Student: The target is a hydrogenase maturation protease from Caloramator, possibly one domain of it: MSTKLIAIGNKLMGDDGIALIVADKIKEKLKDMNIEVIIGETDFDFCLDFIDKEDFIILLDSTHFNIEKGSITLLPLDSLYQSKNFFFSHSLSLLHYLLIYNIKGNFIGIEVENIDFTNRLSPSLYKNLDNICNNVLKIVKYIKADI

The starting design is a 94-residue minibinder: DDDGSPNVIKMHSSGDGYRIKVINLNDDGEDELEITPKDEDELVEEAAAAAADDDVDENVVMLLLLAFAIANGMDREEYRRLVERFDEELKRRQ

Predicted starting complex, target first:
Amino acid sequence: MSTKLIAIGNKLMGDDGIALIVADKIKEKLKDMNIEVIIGETDFDFCLDFIDKEDFIILLDSTHFNIEKGSITLLPLDSLYQSKNFFFSHSLSLLHYLLIYNIKGNFIGIEVENIDFTNRLSPSLYKNLDNICNNVLKIVKYIKADI
Amino acid sequence: DDDGSPNVIKMHSSGDGYRIKVINLNDDGEDELEITPKDEDELVEEAAAAAADDDVDENVVMLLLLAFAIANGMDREEYRRLVERFDEELKRRQ
Repeated sequence: MSTKLIAIGNKLMGDDGIALIVADKIKEKLKDMNIEVIIGETDFDFCLDFIDKEDFIILLDSTHFNIEKGSITLLPLDSLYQSKNFFFSHSLSLLHYLLIYNIKGNFIGIEVENIDFTNRLSPSLYKNLDNICNNVLKIVKYIKADI
Repeated sequence: DDDGSPNVIKMHSSGDGYRIKVINLNDDGEDELEITPKDEDELVEEAAAAAADDDVDENVVMLLLLAFAIANGMDREEYRRLVERFDEELKRRQ
């Protein structure tokens, strides 16, 4: 079993790129935990090239859960079986693939509010970026301890 | 600083109801809020009761509503109405 974190998002759409930025900032710490980091953007086929059926997959994406911006939420993949696409920014096709093939994993969401056509994070996410990274790492450590 | 500590959602259908647990990963220890609503009416009542408690994080309460919406395959309009029902019940309790 290999553990892989796949970050999903679009840096050209403001806060929508937050997962990509976070994954890039923490990738060396994740490597130290034996977690391979894939910056998948919105390219489903590219992401599939890195997934083996025995892998444990951590999806990292932005969310619209109507909670405080910058909040980090962990959901087991198997709890998302009936979910609709409006909660998740980009990951539905990849999620369905993982579920159909019974690939184990978790979803980590970073709450965003504004998805504008810009290559900049909103000021509040930018100011809070280090804390967001630390909280994602806290969740990843929780996942590893629970496996 | 632990503000915005990450949340873990666990949910499971058991019997004719739901078991929804939210774990907040903070430095003071793990906080758990668990409810076992049988239906949407009980969910709204339990969530509103939890939200009226000053010690309960608002995000945790919203995550209870989210978990139920996901488990029931709610669309955007159904979820919006669920949140409205919650807001009305919380207001009634104040």

Where do they meet?

Tutor: Every structure and outcome here is a computational prediction, and nothing comes from an assay. The binder's first strand pairs with the target strand spanning Ile72 to Leu74, beside a target helix bearing Lys138, Ile139 and Tyr142. The binder's second and third helices cover a largely hydrophobic patch that includes target Phe65, Ile67, Phe86 and Phe87. Each step mutates the parent, meaning the best binder so far.

Student: What happens with Leu63 to Glu, Ala69 to Gly and Ala71 to Glu?

Tutor: The design ranks far lower. Leu63 rests against target Ile67 and Thr73, while both alanines are peripheral. The variant cannot be placed reliably. Burying a charge is probably costly, and glycine may also loosen the second helix.

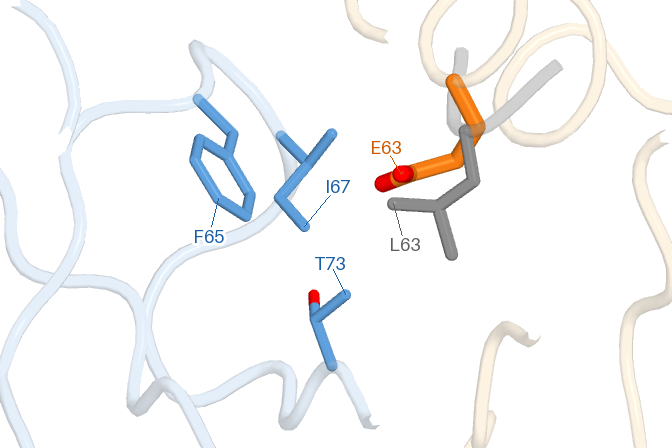
Leu63 to Glu is shown near target Phe65, Ile67 and Thr73, with the old side chain gray, the new orange and target residues blue. Dashes in these pictures mark polar contacts in a single prediction; the description keeps to bonds found in a majority of the models.

Student: And Asp1 to His with Leu25 to Asp?

Tutor: That ranks far lower, with no dependable placement. Asp1 has no lasting contact, but Leu25 lies against target Tyr142 and hydrogen-bonds through its backbone to target Lys138. Losing that leucine is the likelier cause.

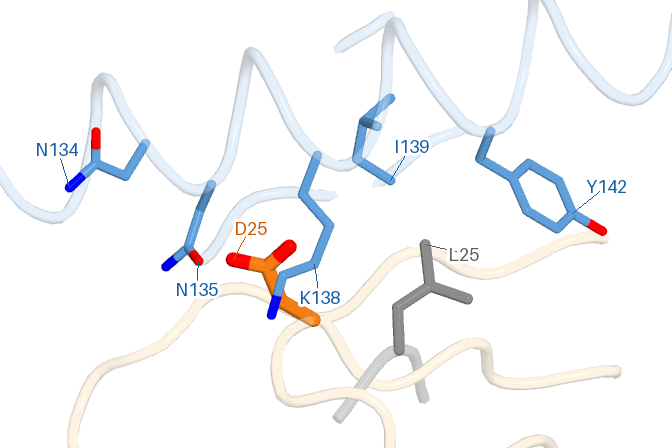
Leu25 to Asp is overlaid on the parent's pose near target Lys138, Ile139 and Tyr142.

Student: What about Leu25 to Lys with Ala71 to Val?

Tutor: Again it ranks far lower, and its position is uncertain. Lysine would bring a positive charge near target Lys138. Ala71 only grazes target Gln82, though valine suits helices poorly and could contribute.

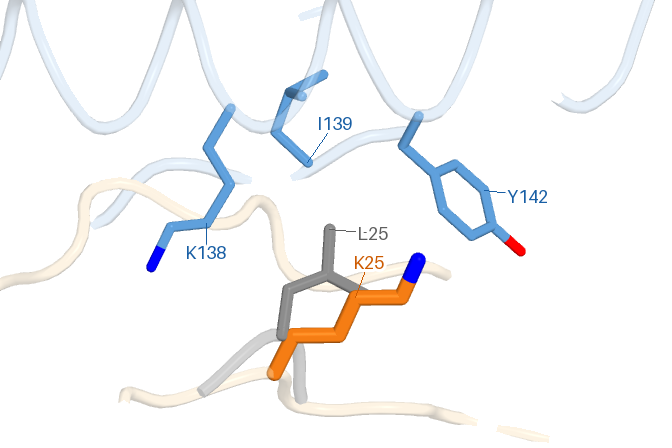
Leu25 to Lys is overlaid on the parent's pose beside target Lys138, Ile139 and Tyr142.

Student: How do Asn59 to Tyr and Met74 to Trp fare?

Tutor: Together they rank far lower. Asn59 contacts target Ile67 and hydrogen-bonds to target Ser71 and the Glu68 backbone. Tyrosine keeps only the Ser71 bond, perhaps being too large for this loop. Position 74 stays marginal, while binder Ile70 shifts from target Leu80 and Ser83 to Phe65.

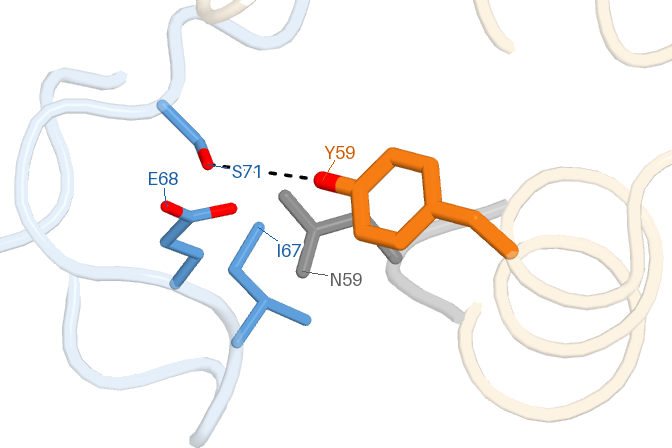
Asn59 to Tyr appears with target Ile67, Glu68 and Ser71.

Student: What follows from Ile9 to Ser and Leu66 to Gly?

Tutor: A far lower rank, and no trustworthy complex. Ile9 covers target Thr73 and Leu75, and Leu66 meets target Phe65 and Phe87. Stripping nonpolar surface from both strand and helix probably leaves too little to bury.

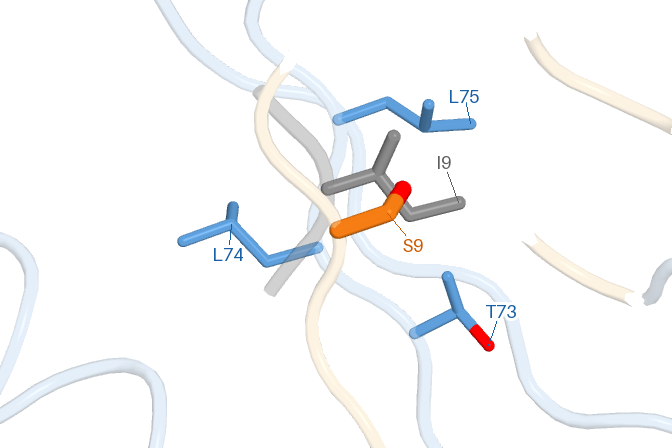
Ile9 to Ser is superimposed on the parent's pose along target Thr73, Leu74 and Leu75.

Student: Suppose the step is Ile9 to Met, Met62 to Lys and Leu63 to Ala.

Tutor: It ranks far lower. The binder shifts, with Met9 still pairing through its backbone but lacking isoleucine's packing. Position 62 loses target Asn66, and position 63 loses target Ile67 and Thr73. Strand pairing apparently cannot make up for those side-chain contacts.

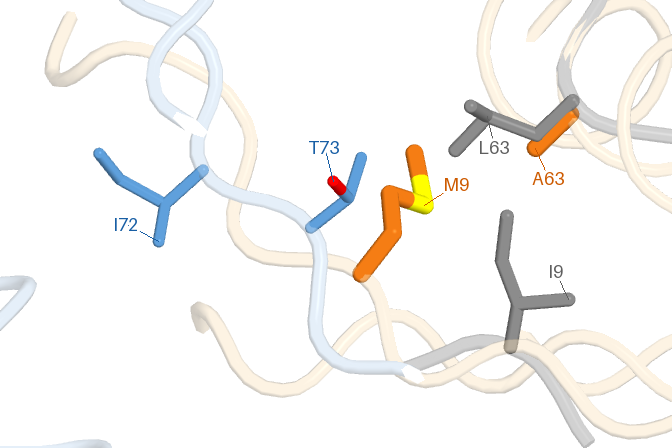
Ile9 to Met and Leu63 to Ala appear near target Ile72 and Thr73, with the parent laid onto the new pose.

Student: And Pro6 to His with Leu25 to Pro?

Tutor: This pair ranks far lower and has no reliable placement. Pro6 nestles among target Ile72, Asn135, Lys138 and Ile139, where histidine may not fit. Proline at 25 could also distort the loop facing target Tyr142.

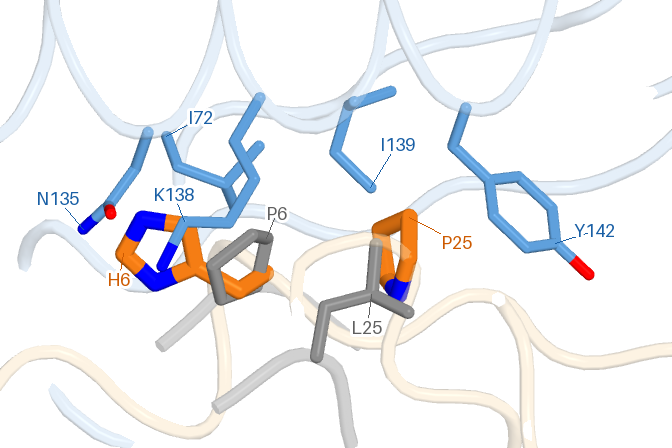
Pro6 to His and Leu25 to Pro are overlaid on the parent's pose near target Ile72, Asn135, Lys138, Ile139 and Tyr142.

Student: What about Met11 to Leu, Glu30 to Lys and Leu66 to Lys?

Tutor: They rank far lower. Position 11 still meets target Ser79, and position 30 gives up only a glancing contact. Lys66 keeps target Phe65 and Phe87 and adds a hydrogen bond to the former's backbone, but that may not repay placing a charge among aromatic rings. Binder Asp27 also loses its salt bridge to target Lys138, and binder Asn59 loses target Glu68.

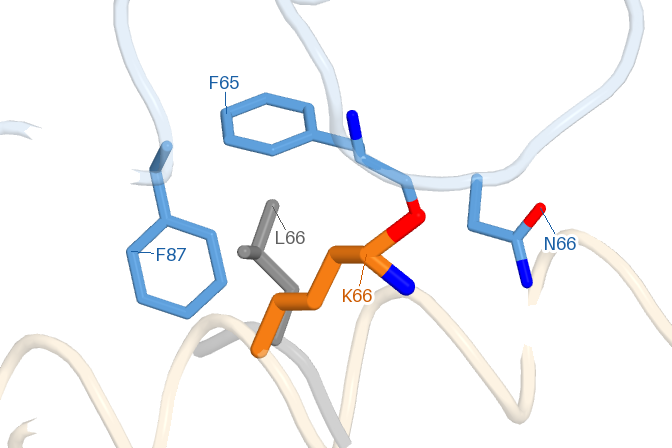
Leu66 to Lys appears with target Phe65, Asn66 and Phe87.

Student: How about Glu58 to Arg, Asp75 to Thr and Arg76 to Tyr?

Tutor: This design ranks higher and becomes the parent. Position 58 has no stable contact either way, and 75 still skims target Lys84 and Phe86. Tyr76 replaces arginine against target Phe86, which binder Tyr79 no longer covers. Aromatic pairing might help, but the contacts don't clearly explain the gain.

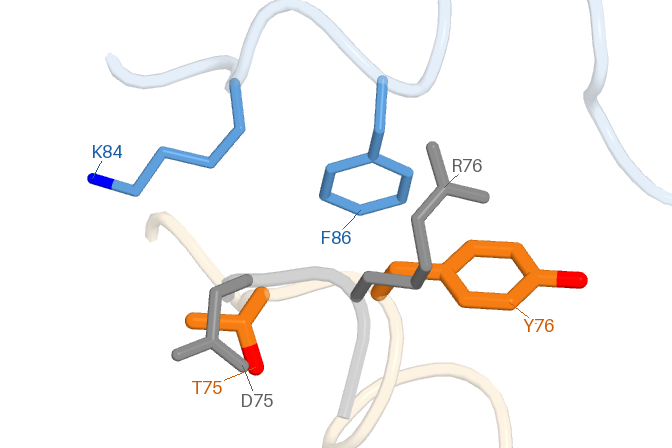
Asp75 to Thr and Arg76 to Tyr are shown beside target Lys84 and Phe86.

Student: What do Pro6 to Arg, Leu25 to Tyr and Ile70 to Arg do?

Tutor: They rank far lower than the new parent, leaving the complex uncertain. Ile70 sits against target Leu80, so both arginines land on largely nonpolar spots. Their effect cannot be separated from that of the bulkier Tyr25.

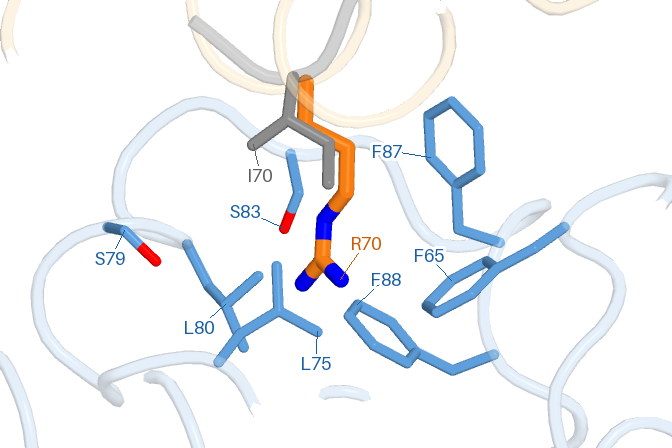
Ile70 to Arg is overlaid on the parent's pose among target residues including Leu80, Ser83 and Phe87.

Student: And Val8 to Ile with Ile23 to Arg?

Tutor: The pair ranks lower. Ile8 retains target Leu74 and Tyr142 and also reaches target Ile139, while position 23 still only brushes that tyrosine. However, binder Lys10 loses its hydrogen bond to target Tyr142. Crowding or the new charge might be responsible.

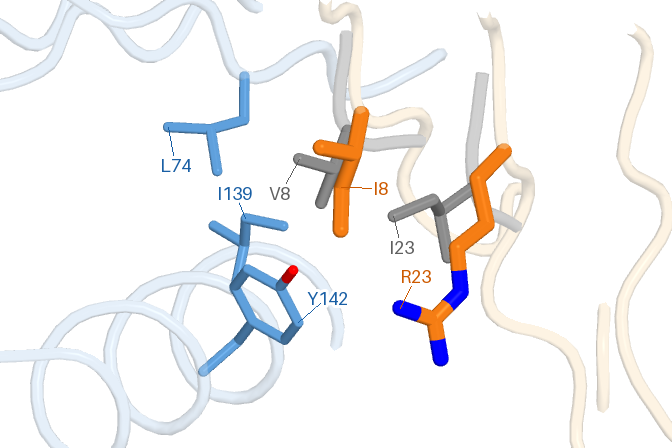
Val8 to Ile and Ile23 to Arg appear with target Leu74, Ile139 and Tyr142.

Student: What comes of Asp27 to Gln, Tyr76 to Phe and Tyr79 to Ala?

Tutor: A lower rank. Phe76 stays on target Phe86, but Gln27 cannot form the salt bridge with target Lys138. Ala79 loses the hydrogen bond to the target's Phe65 backbone and most contact with its Phe87. Either position could account for the drop.

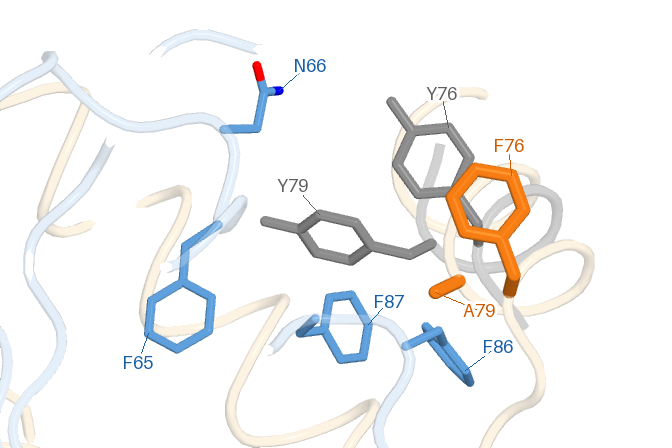
Tyr79 to Ala and Tyr76 to Phe are shown near target Phe65, Asn66, Phe86 and Phe87.

Student: How do Asn7 to Tyr and Ile9 to Val fare?

Tutor: They rank higher, and both carry forward. Their backbone pairing persists, Tyr7 adds contact with target Ser71, and Val9 keeps target Leu75 while releasing Thr73. Binder Asp3, Ser5 and Asn26 gain hydrogen bonds to target Asn128, Ile72 and Lys138, respectively, although binder Gly4 and Pro6 lose some contacts. Both new residues favor strands, which may support the longer pairing.

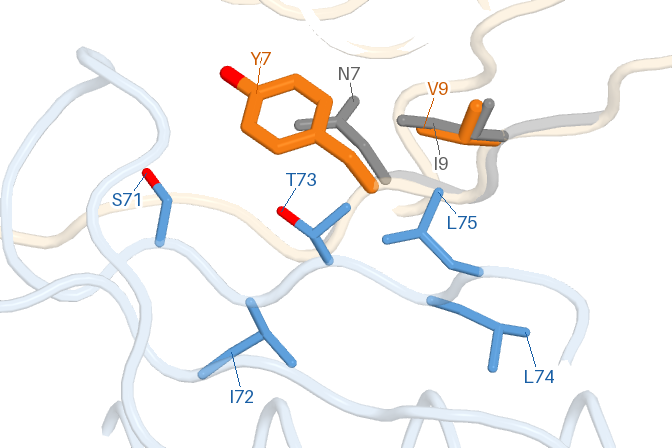
Asn7 to Tyr and Ile9 to Val appear along target Ser71 through Leu75.

Student: What about Met11 to Phe with Tyr76 to Asp?

Tutor: The rank is about unchanged, so the parent stays. Phe11 still meets target Ser79, while Asp76 lets go of target Phe86. That contact therefore seems dispensable, unless Phe11 compensates.

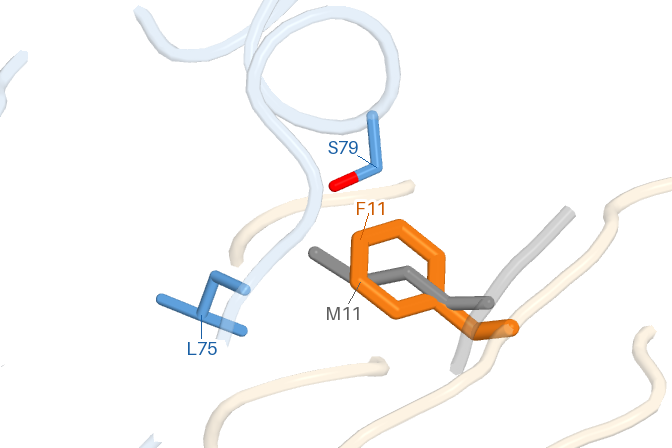
Met11 to Phe is shown beside target Leu75 and Ser79.

Student: And Asp3 to Pro with Gly4 to Pro?

Tutor: They rank roughly level with the parent and are not kept. Pro3 touches target Asn131 but loses the backbone hydrogen bonds to it and to target Asn128. Pro4 turns glycine's faint contacts into packing against target Glu68, Gly70 and Ser71, with backbone hydrogen bonds to target Asn131 and Asn135. Gains and losses may cancel.

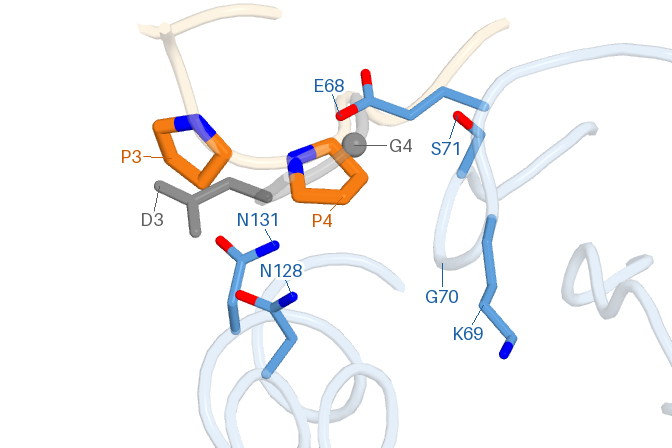
Gly4 to Pro and Asp3 to Pro appear near target Glu68 through Ser71, Asn128 and Asn131.

Student: Which design is best overall?

Tutor: The one combining Asn7 to Tyr, Ile9 to Val, Glu58 to Arg, Asp75 to Thr and Arg76 to Tyr. It ranks far higher than the start, with a confidently predicted interface: DDDGSPYVVKMHSSGDGYRIKVINLNDDGEDELEITPKDEDELVEEAAAAAADDDVDRNVVMLLLLAFAIANGMTYEEYRRLVERFDEELKRRQ

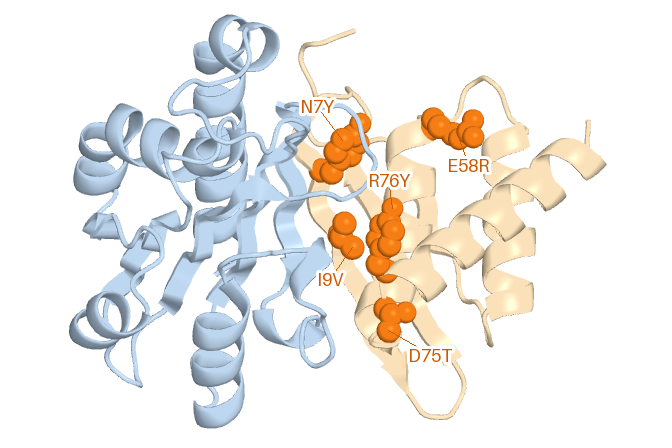
The final complex shows the target in pale blue and the binder in pale orange, with mutated side chains as orange spheres.

Student: So what does this target want from a binder?

Tutor: The predictions favor a strand whose positions 5, 7 and 9 pair with target Ile72 and Leu74, carrying compact Pro6 and strand-forming Tyr7, Val8 and Val9. Around target Tyr142, they favor nonpolar Leu25 and a hydrogen bond from Lys10. On the binder's helices, they favor small, polar Asn59 at the target's Glu68 loop, with hydrophobic Met62, Leu63, Leu66 and Ile70 and aromatic Tyr79 over the patch around target Phe65 and Phe87.

Binder positions 3, 4, 11 and 76 appear more tolerant. Because the mutations come in groups, these individual preferences remain inferences. The predictions argue against adding bulk at 6 or 59, shrinking the helices' hydrophobic contacts, and placing charges at 25, 63, 66 or 70.